Interviewer: This site mixes lysines, carboxylates and nonpolar patches, so a binder has to pack against it without stranding charges. The target is small ribosomal subunit protein bS6 from the Patescibacteria group, and the binder is an antibody Fv.

Target: MAKHGFYAKIKVTFMQYELVLVVKVGSDIAKASEAVKDLLEKTGYSIAVNEDWGKKKLAYPLKKQTEGHYLYFTIAGTVNPNLLHTKFKQDESILRMLVVRKEEEQNNNQIVK

Starting design: VH: EVQLVQSGAEVKKPGASVKVSCKASGYDIGAYATYWVRQAPGQGLEWIGEIFKYFGILNFNEKFKSRATLTVDTSTSTAYLELSSLRSEDTAVYYCARIGEHNYWGQGTLVTVSS VL: DIQMTQSPSSLSASVGDRVTITCKASQNDDIIIAWFQQKPGKAPKGLIRSAVILYSGVPSRFSGSGSGTDFTLTISSLQPEDFATYYCQQRYLDEVTFGQGTKVEIK

How should I read your answers?

Designer: All structures and binding effects are computed rather than measured, and may be mistaken. Numbering runs sequentially along each chain. Binder residues carry VH or VL, and the rest are the target's. Each step modifies the running best.

Interviewer: Is VH A33H with VL D30N an upgrade?

Designer: No, a large predicted downgrade, with no reliable pose. VH Ala33 packs against Lys42 while its backbone hydrogen-bonds to Asp38, and VL Asp30 touches Leu83. Histidine may crowd the alanine's space, but either change could be responsible.

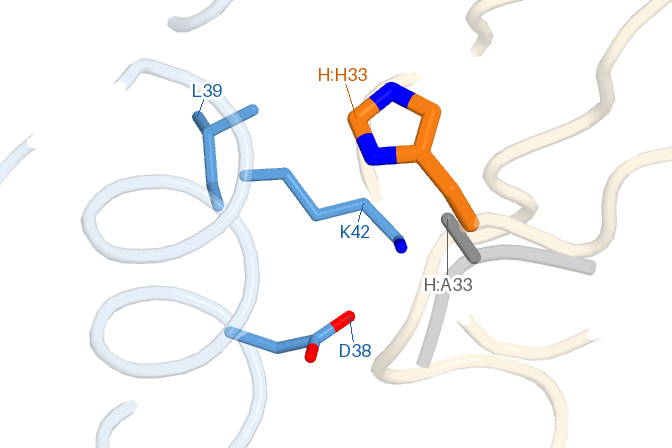
VH A33H overlaid on the earlier pose near Asp38, Leu39 and Lys42, with the old side chain gray, the new orange and target residues blue. Throughout, dashed lines are the polar contacts of just the one model drawn; only those that persist from model to model count as bonds in the text.

Interviewer: Do VH D28N, Y54L and G100N with VL D94E enhance affinity?

Designer: No, predicted affinity is greatly diminished, and the placement is uncertain. Asparagine cannot keep VH Asp28's salt bridge to Lys31, nor leucine VH Tyr54's hydrogen bond to Ser93. The other changes add bulk near Glu41 and lengthen Lys87's partner.

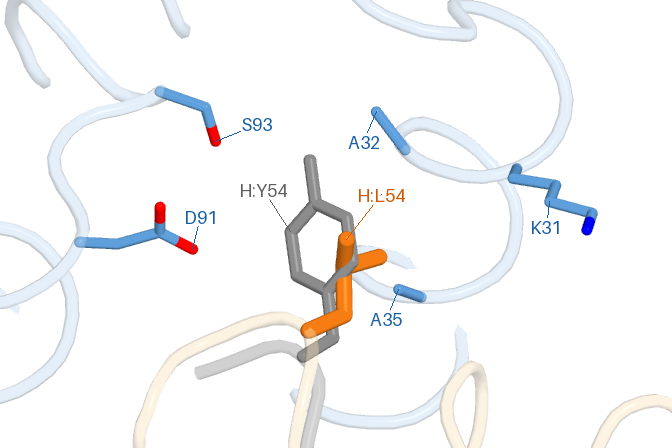
VH Y54L beside Lys31, Ala35 and Ser93.

Interviewer: How do VH D28Q, F52Y and I99T with VL R49S affect the bound state?

Designer: It is strongly destabilised in the prediction, with no convincing arrangement left. VH Phe52 lies against Ala35, Asp38 and Leu39, where a hydroxyl needs accommodating. Also at stake are the Lys31 salt bridge and hydrogen bonds from VH Ile99's backbone to Lys42 and VL Arg49 to Tyr45's backbone.

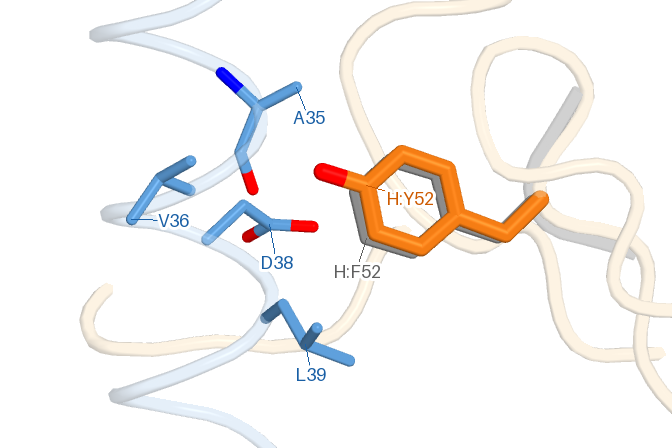
VH F52Y overlaid on the earlier pose near Ala35, Asp38 and Leu39.

Interviewer: Are VH Y32F, F55T and I99E with VL D30L an upgrade?

Designer: No, a steep computed downgrade, without a dependable pose. VH Phe55 covers Ala35, Val36, Leu39 and Phe88, a nonpolar patch probably too broad for threonine. The other changes border Asp38, Lys42 and Leu83, so the blame stays unassigned.

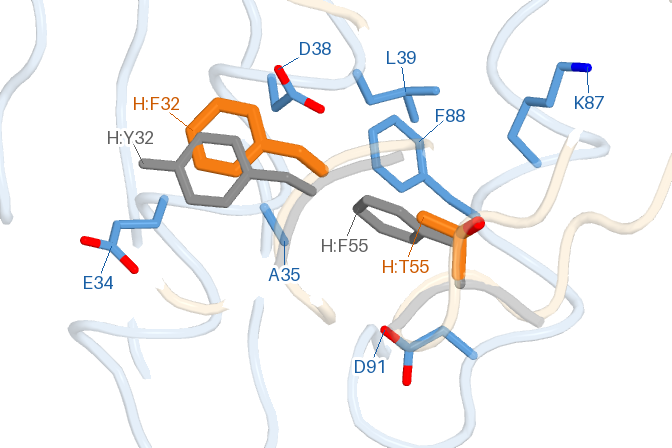
VH F55T and Y32F overlaid on the earlier pose near Asp38, Leu39 and Phe88.

Interviewer: Is affinity enhanced by VH D28A and F52Q with VL D30P and S50D?

Designer: No, it is expected to fall sharply, and the pose is unresolved. Glutamine replaces the ring against Leu39 with a polar chain. Aspartate puts a charge where VL Ser50 hydrogen-bonds to Gly44's backbone, while proline may constrain its loop.

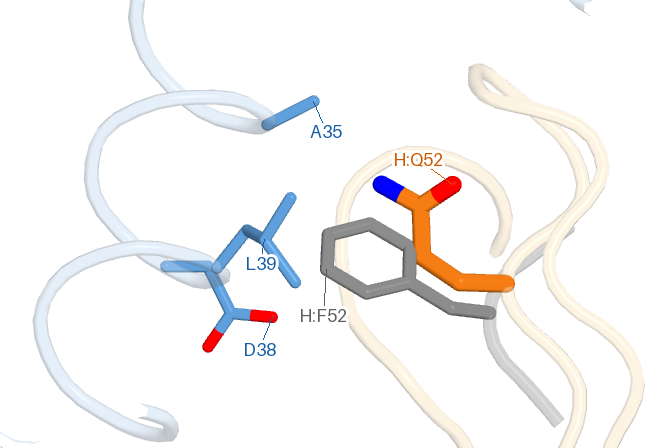
VH F52Q beside Ala35, Asp38 and Leu39.

Interviewer: What do VH D28T, A33S and F55L with VL S50T do to the bound state?

Designer: They heavily destabilise the modelled complex, leaving no trustworthy pose. Leucine is nonpolar but may cover the Phe88 patch less well than VH Phe55. The Lys31 and Gly44 partners change too, so this is only one possibility.

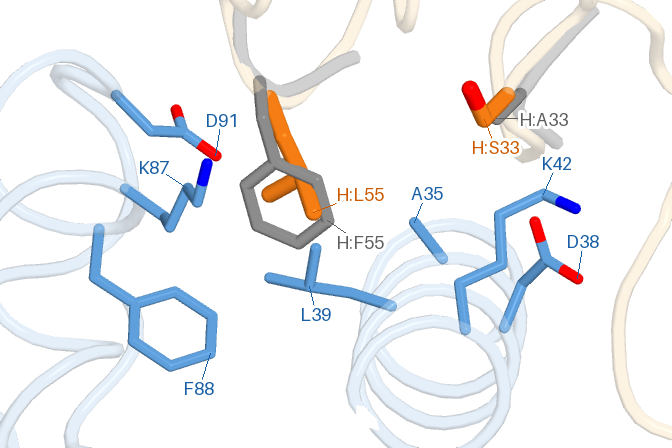
VH F55L and A33S overlaid on the earlier pose near Asp38, Leu39 and Phe88.

Interviewer: Is VH D28F with VL D94W an upgrade?

Designer: No, a major predicted downgrade, with no settled placement. These aspartates pair with Lys31 and Lys87 respectively, and aromatic rings cannot supply either salt bridge.

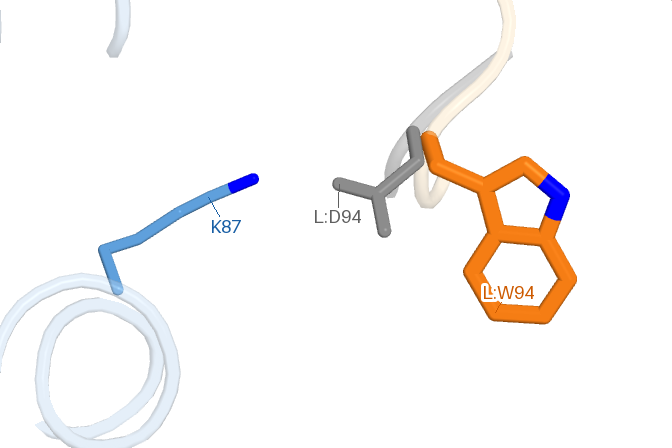
VL D94W overlaid on the earlier pose near Lys87.

Interviewer: Do VH D28E and Y54F with VL S50D and I53V enhance affinity?

Designer: No, computed affinity is much diminished and the pose doubtful. Glutamate keeps the charge facing Lys31, but phenylalanine lacks the hydroxyl for Ser93, valine offers Phe14 less surface, and aspartate may suit Gly44's backbone poorly.

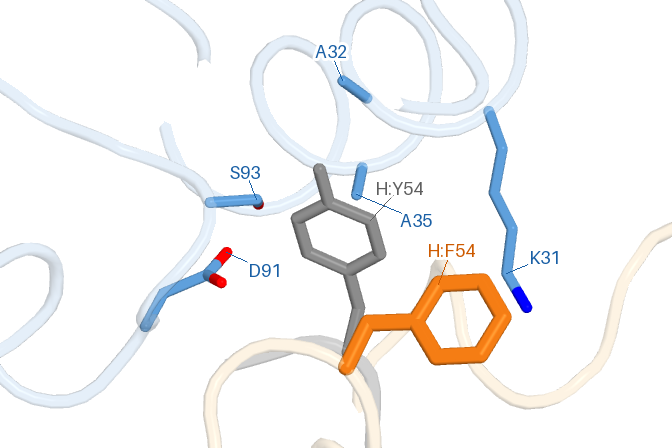
VH Y54F overlaid on the earlier pose near Lys31, Ala35 and Ser93.

Interviewer: How would you characterise the impact of VH I57T on the bound state?

Designer: It is predicted to be stabilised, so this becomes the running best. Isoleucine packs against Lys87, whereas threonine has no lasting contact. Elsewhere, VH Ala31 and VH Tyr32 engage Glu34, and VH Glu101 trades a backbone hydrogen bond to Glu41 for packing. The benefit may come from a small repositioning.

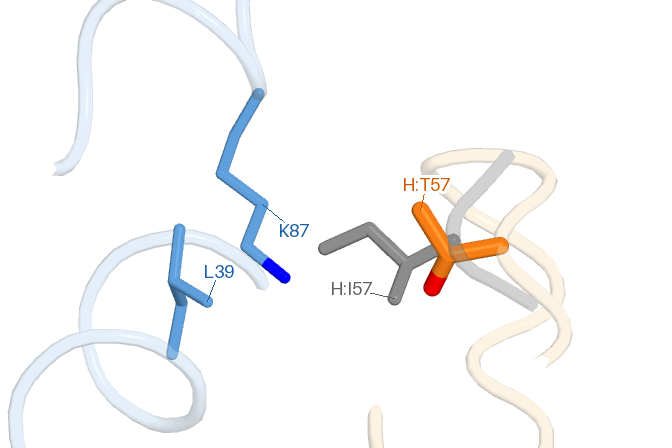
VH I57T beside Leu39 and Lys87.

Interviewer: Is VL D94T an upgrade?

Designer: No, a severe predicted downgrade, with no credible pose. This lone change removes the carboxylate paired with Lys87, suggesting that the salt bridge anchors the complex and a short neutral side chain cannot substitute.

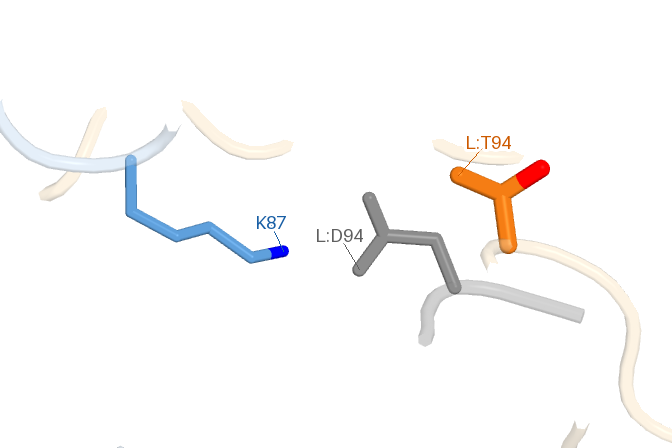
VL D94T overlaid on the earlier pose near Lys87.

Interviewer: Does the VH A33P, Y54W, F55W and E101T variant show enhanced affinity?

Designer: No, expected affinity drops far, and no clear pose emerges. Proline lacks the backbone NH that probably bonds to Asp38, and two tryptophans may overcrowd the surface around Ala35. Removing VH Glu101's charge beside Glu41 does not rescue the combination.

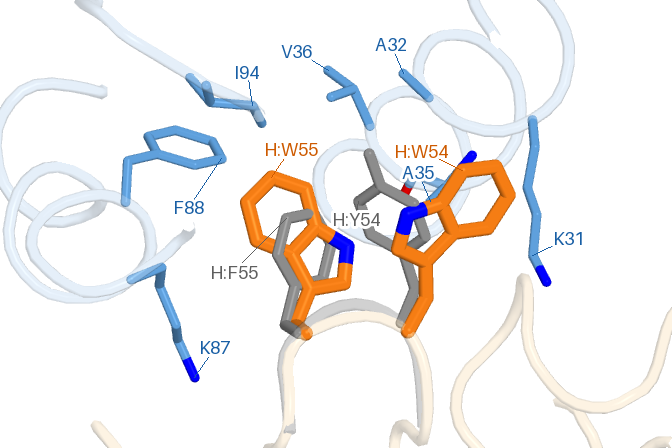
VH F55W and Y54W overlaid on the earlier pose near Ala35, Val36 and Phe88.

Interviewer: What does VH D28W do to the bound state?

Designer: Its computed stability is essentially unaltered, so the running best stays. Tryptophan packs against Lys31 in place of the salt bridge, while VH Ala31 and VH Tyr54 lose touch with that lysine. This ion pair appears replaceable, so its loss alone probably does not explain the earlier declines.

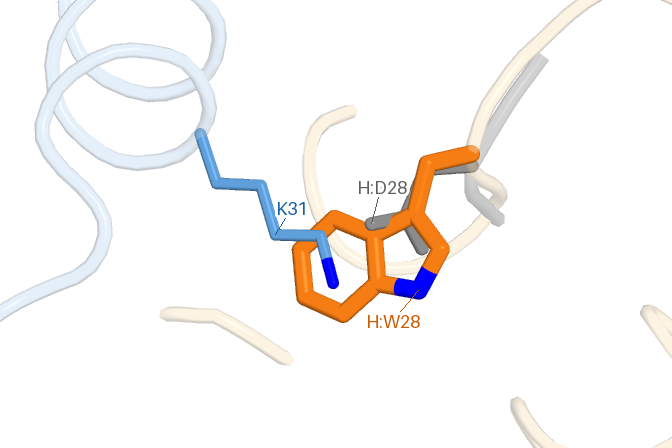
VH D28W beside Lys31.

Interviewer: Is VH Y32H with G100S an upgrade?

Designer: Yes, a predicted upgrade, and both carry forward. Histidine retains tyrosine's hydrogen bond to Glu34 and adds one to Asp38. Serine packs against Glu41 and Lys42, which glycine only grazes. Compact polar groups seem to suit this charged stretch, though the credit cannot be divided.

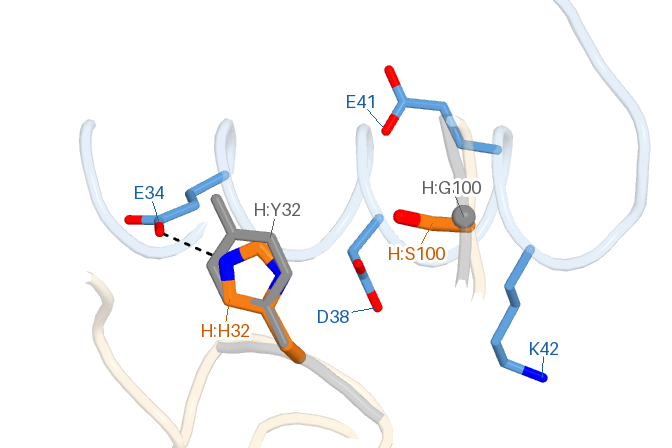
VH Y32H and G100S beside Glu34, Asp38, Glu41 and Lys42.

Interviewer: Do VH A33S and E101K enhance affinity?

Designer: No, predicted affinity is comparable, and neither is kept at this step. Serine preserves alanine's contacts with Asp38 and Lys42. Lysine removes the like-charge pairing with Glu41 but only packs there, forming no salt bridge, which may limit any benefit.

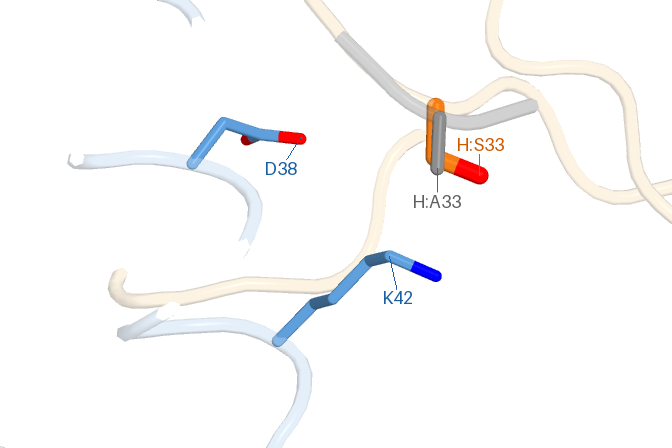
VH A33S beside Asp38 and Lys42.

Interviewer: How do VH D28S and S100Y affect the bound state?

Designer: It is about as stable in the prediction, so the running best stands. Serine gives up both the Lys31 salt bridge and a repulsion near Glu34. Tyrosine packs against Glu41 and Lys42 as VH Ser100 does. Gains and losses elsewhere may cancel.

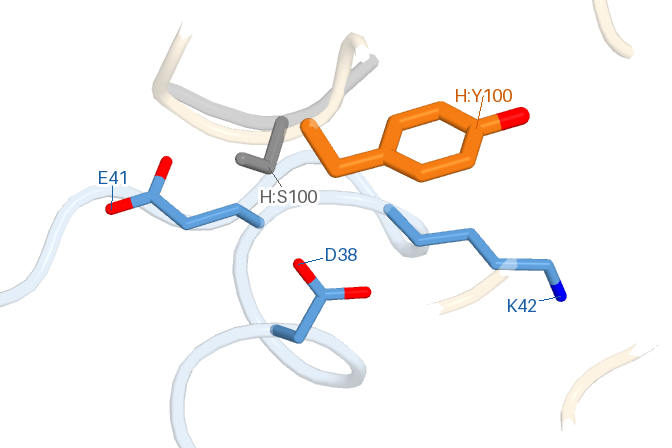
VH S100Y beside Asp38, Glu41 and Lys42.

Interviewer: Are VH G30A, A31L and A33S with VL R91T an upgrade?

Designer: Yes, a computed upgrade, and all carry forward. VH Leu31 meets Lys31, Glu34 and Ala35 as alanine does, but with more nonpolar surface, and VL Thr91 removes a positive charge near Lys42. Either could help, though neither is isolated. VH Ser33 keeps the existing contacts, and VH Ala30 has no persistent one. The gain comes despite losing the Lys31 salt bridge and the hydrogen bond to Tyr45.

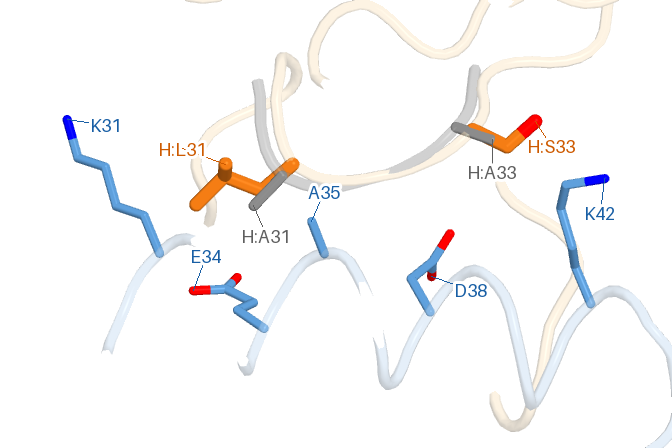
VH A31L and A33S beside Lys31, Glu34, Ala35, Asp38 and Lys42.

Interviewer: Does VH F52Y enhance affinity over the running best?

Designer: No, predicted affinity is diminished, so phenylalanine stays. Tyrosine hydrogen-bonds to Asp38 and the backbones of Ala35 and Leu39, but no longer packs against Ala35 and Asp38. The new bonds may not repay the lost packing and the cost of burying a hydroxyl.

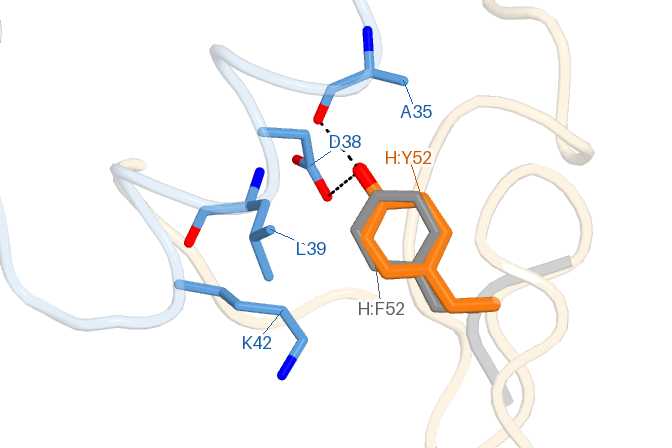
VH F52Y beside Ala35, Asp38, Leu39 and Lys42.

Interviewer: Which design is best overall?

Designer: The one combining VH G30A, A31L, Y32H, A33S, I57T and G100S with VL R91T. It is predicted to be far better than the start, with a confidently modelled interface.

Final design: VH: EVQLVQSGAEVKKPGASVKVSCKASGYDIALHSTYWVRQAPGQGLEWIGEIFKYFGTLNFNEKFKSRATLTVDTSTSTAYLELSSLRSEDTAVYYCARISEHNYWGQGTLVTVSS VL: DIQMTQSPSSLSASVGDRVTITCKASQNDDIIIAWFQQKPGKAPKGLIRSAVILYSGVPSRFSGSGSGTDFTLTISSLQPEDFATYYCQQTYLDEVTFGQGTKVEIK

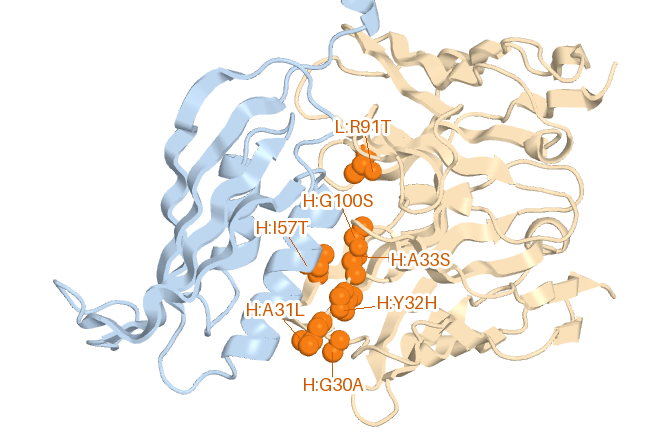
The final complex, with the target pale blue, the binder pale orange and side chains differing from the start as orange spheres.

Interviewer: What does this target want from a binder?

Designer: The predictions favor a nonpolar centre with matched polar partners around it. VH Phe52 and VH Phe55 cover Ala35 and Leu39, flanked by VH Leu31 and by VH Tyr54, which bonds to Ser93. Glu34 and Asp38 suit hydrogen bonding from VH His32, with VH Ser100 and the backbone of VH Ser33 also engaging Asp38.

VL Asp94 should keep its negative charge for Lys87, whereas VH position 28 is flexible. The final model also pairs VH Glu50 with Lys42 and VH Arg98 with Asp38, and packs VL Val52 and VL Ile53 against Phe14, though no step tests these individually.

The clearest things to avoid are neutralising VL Asp94 and adding a hydroxyl to VH Phe52. More tentatively, since the evidence comes from combined changes, the predictions favor keeping VH position 33 small, preserving both aromatics at VH positions 54 and 55, and avoiding positive charge near Lys42.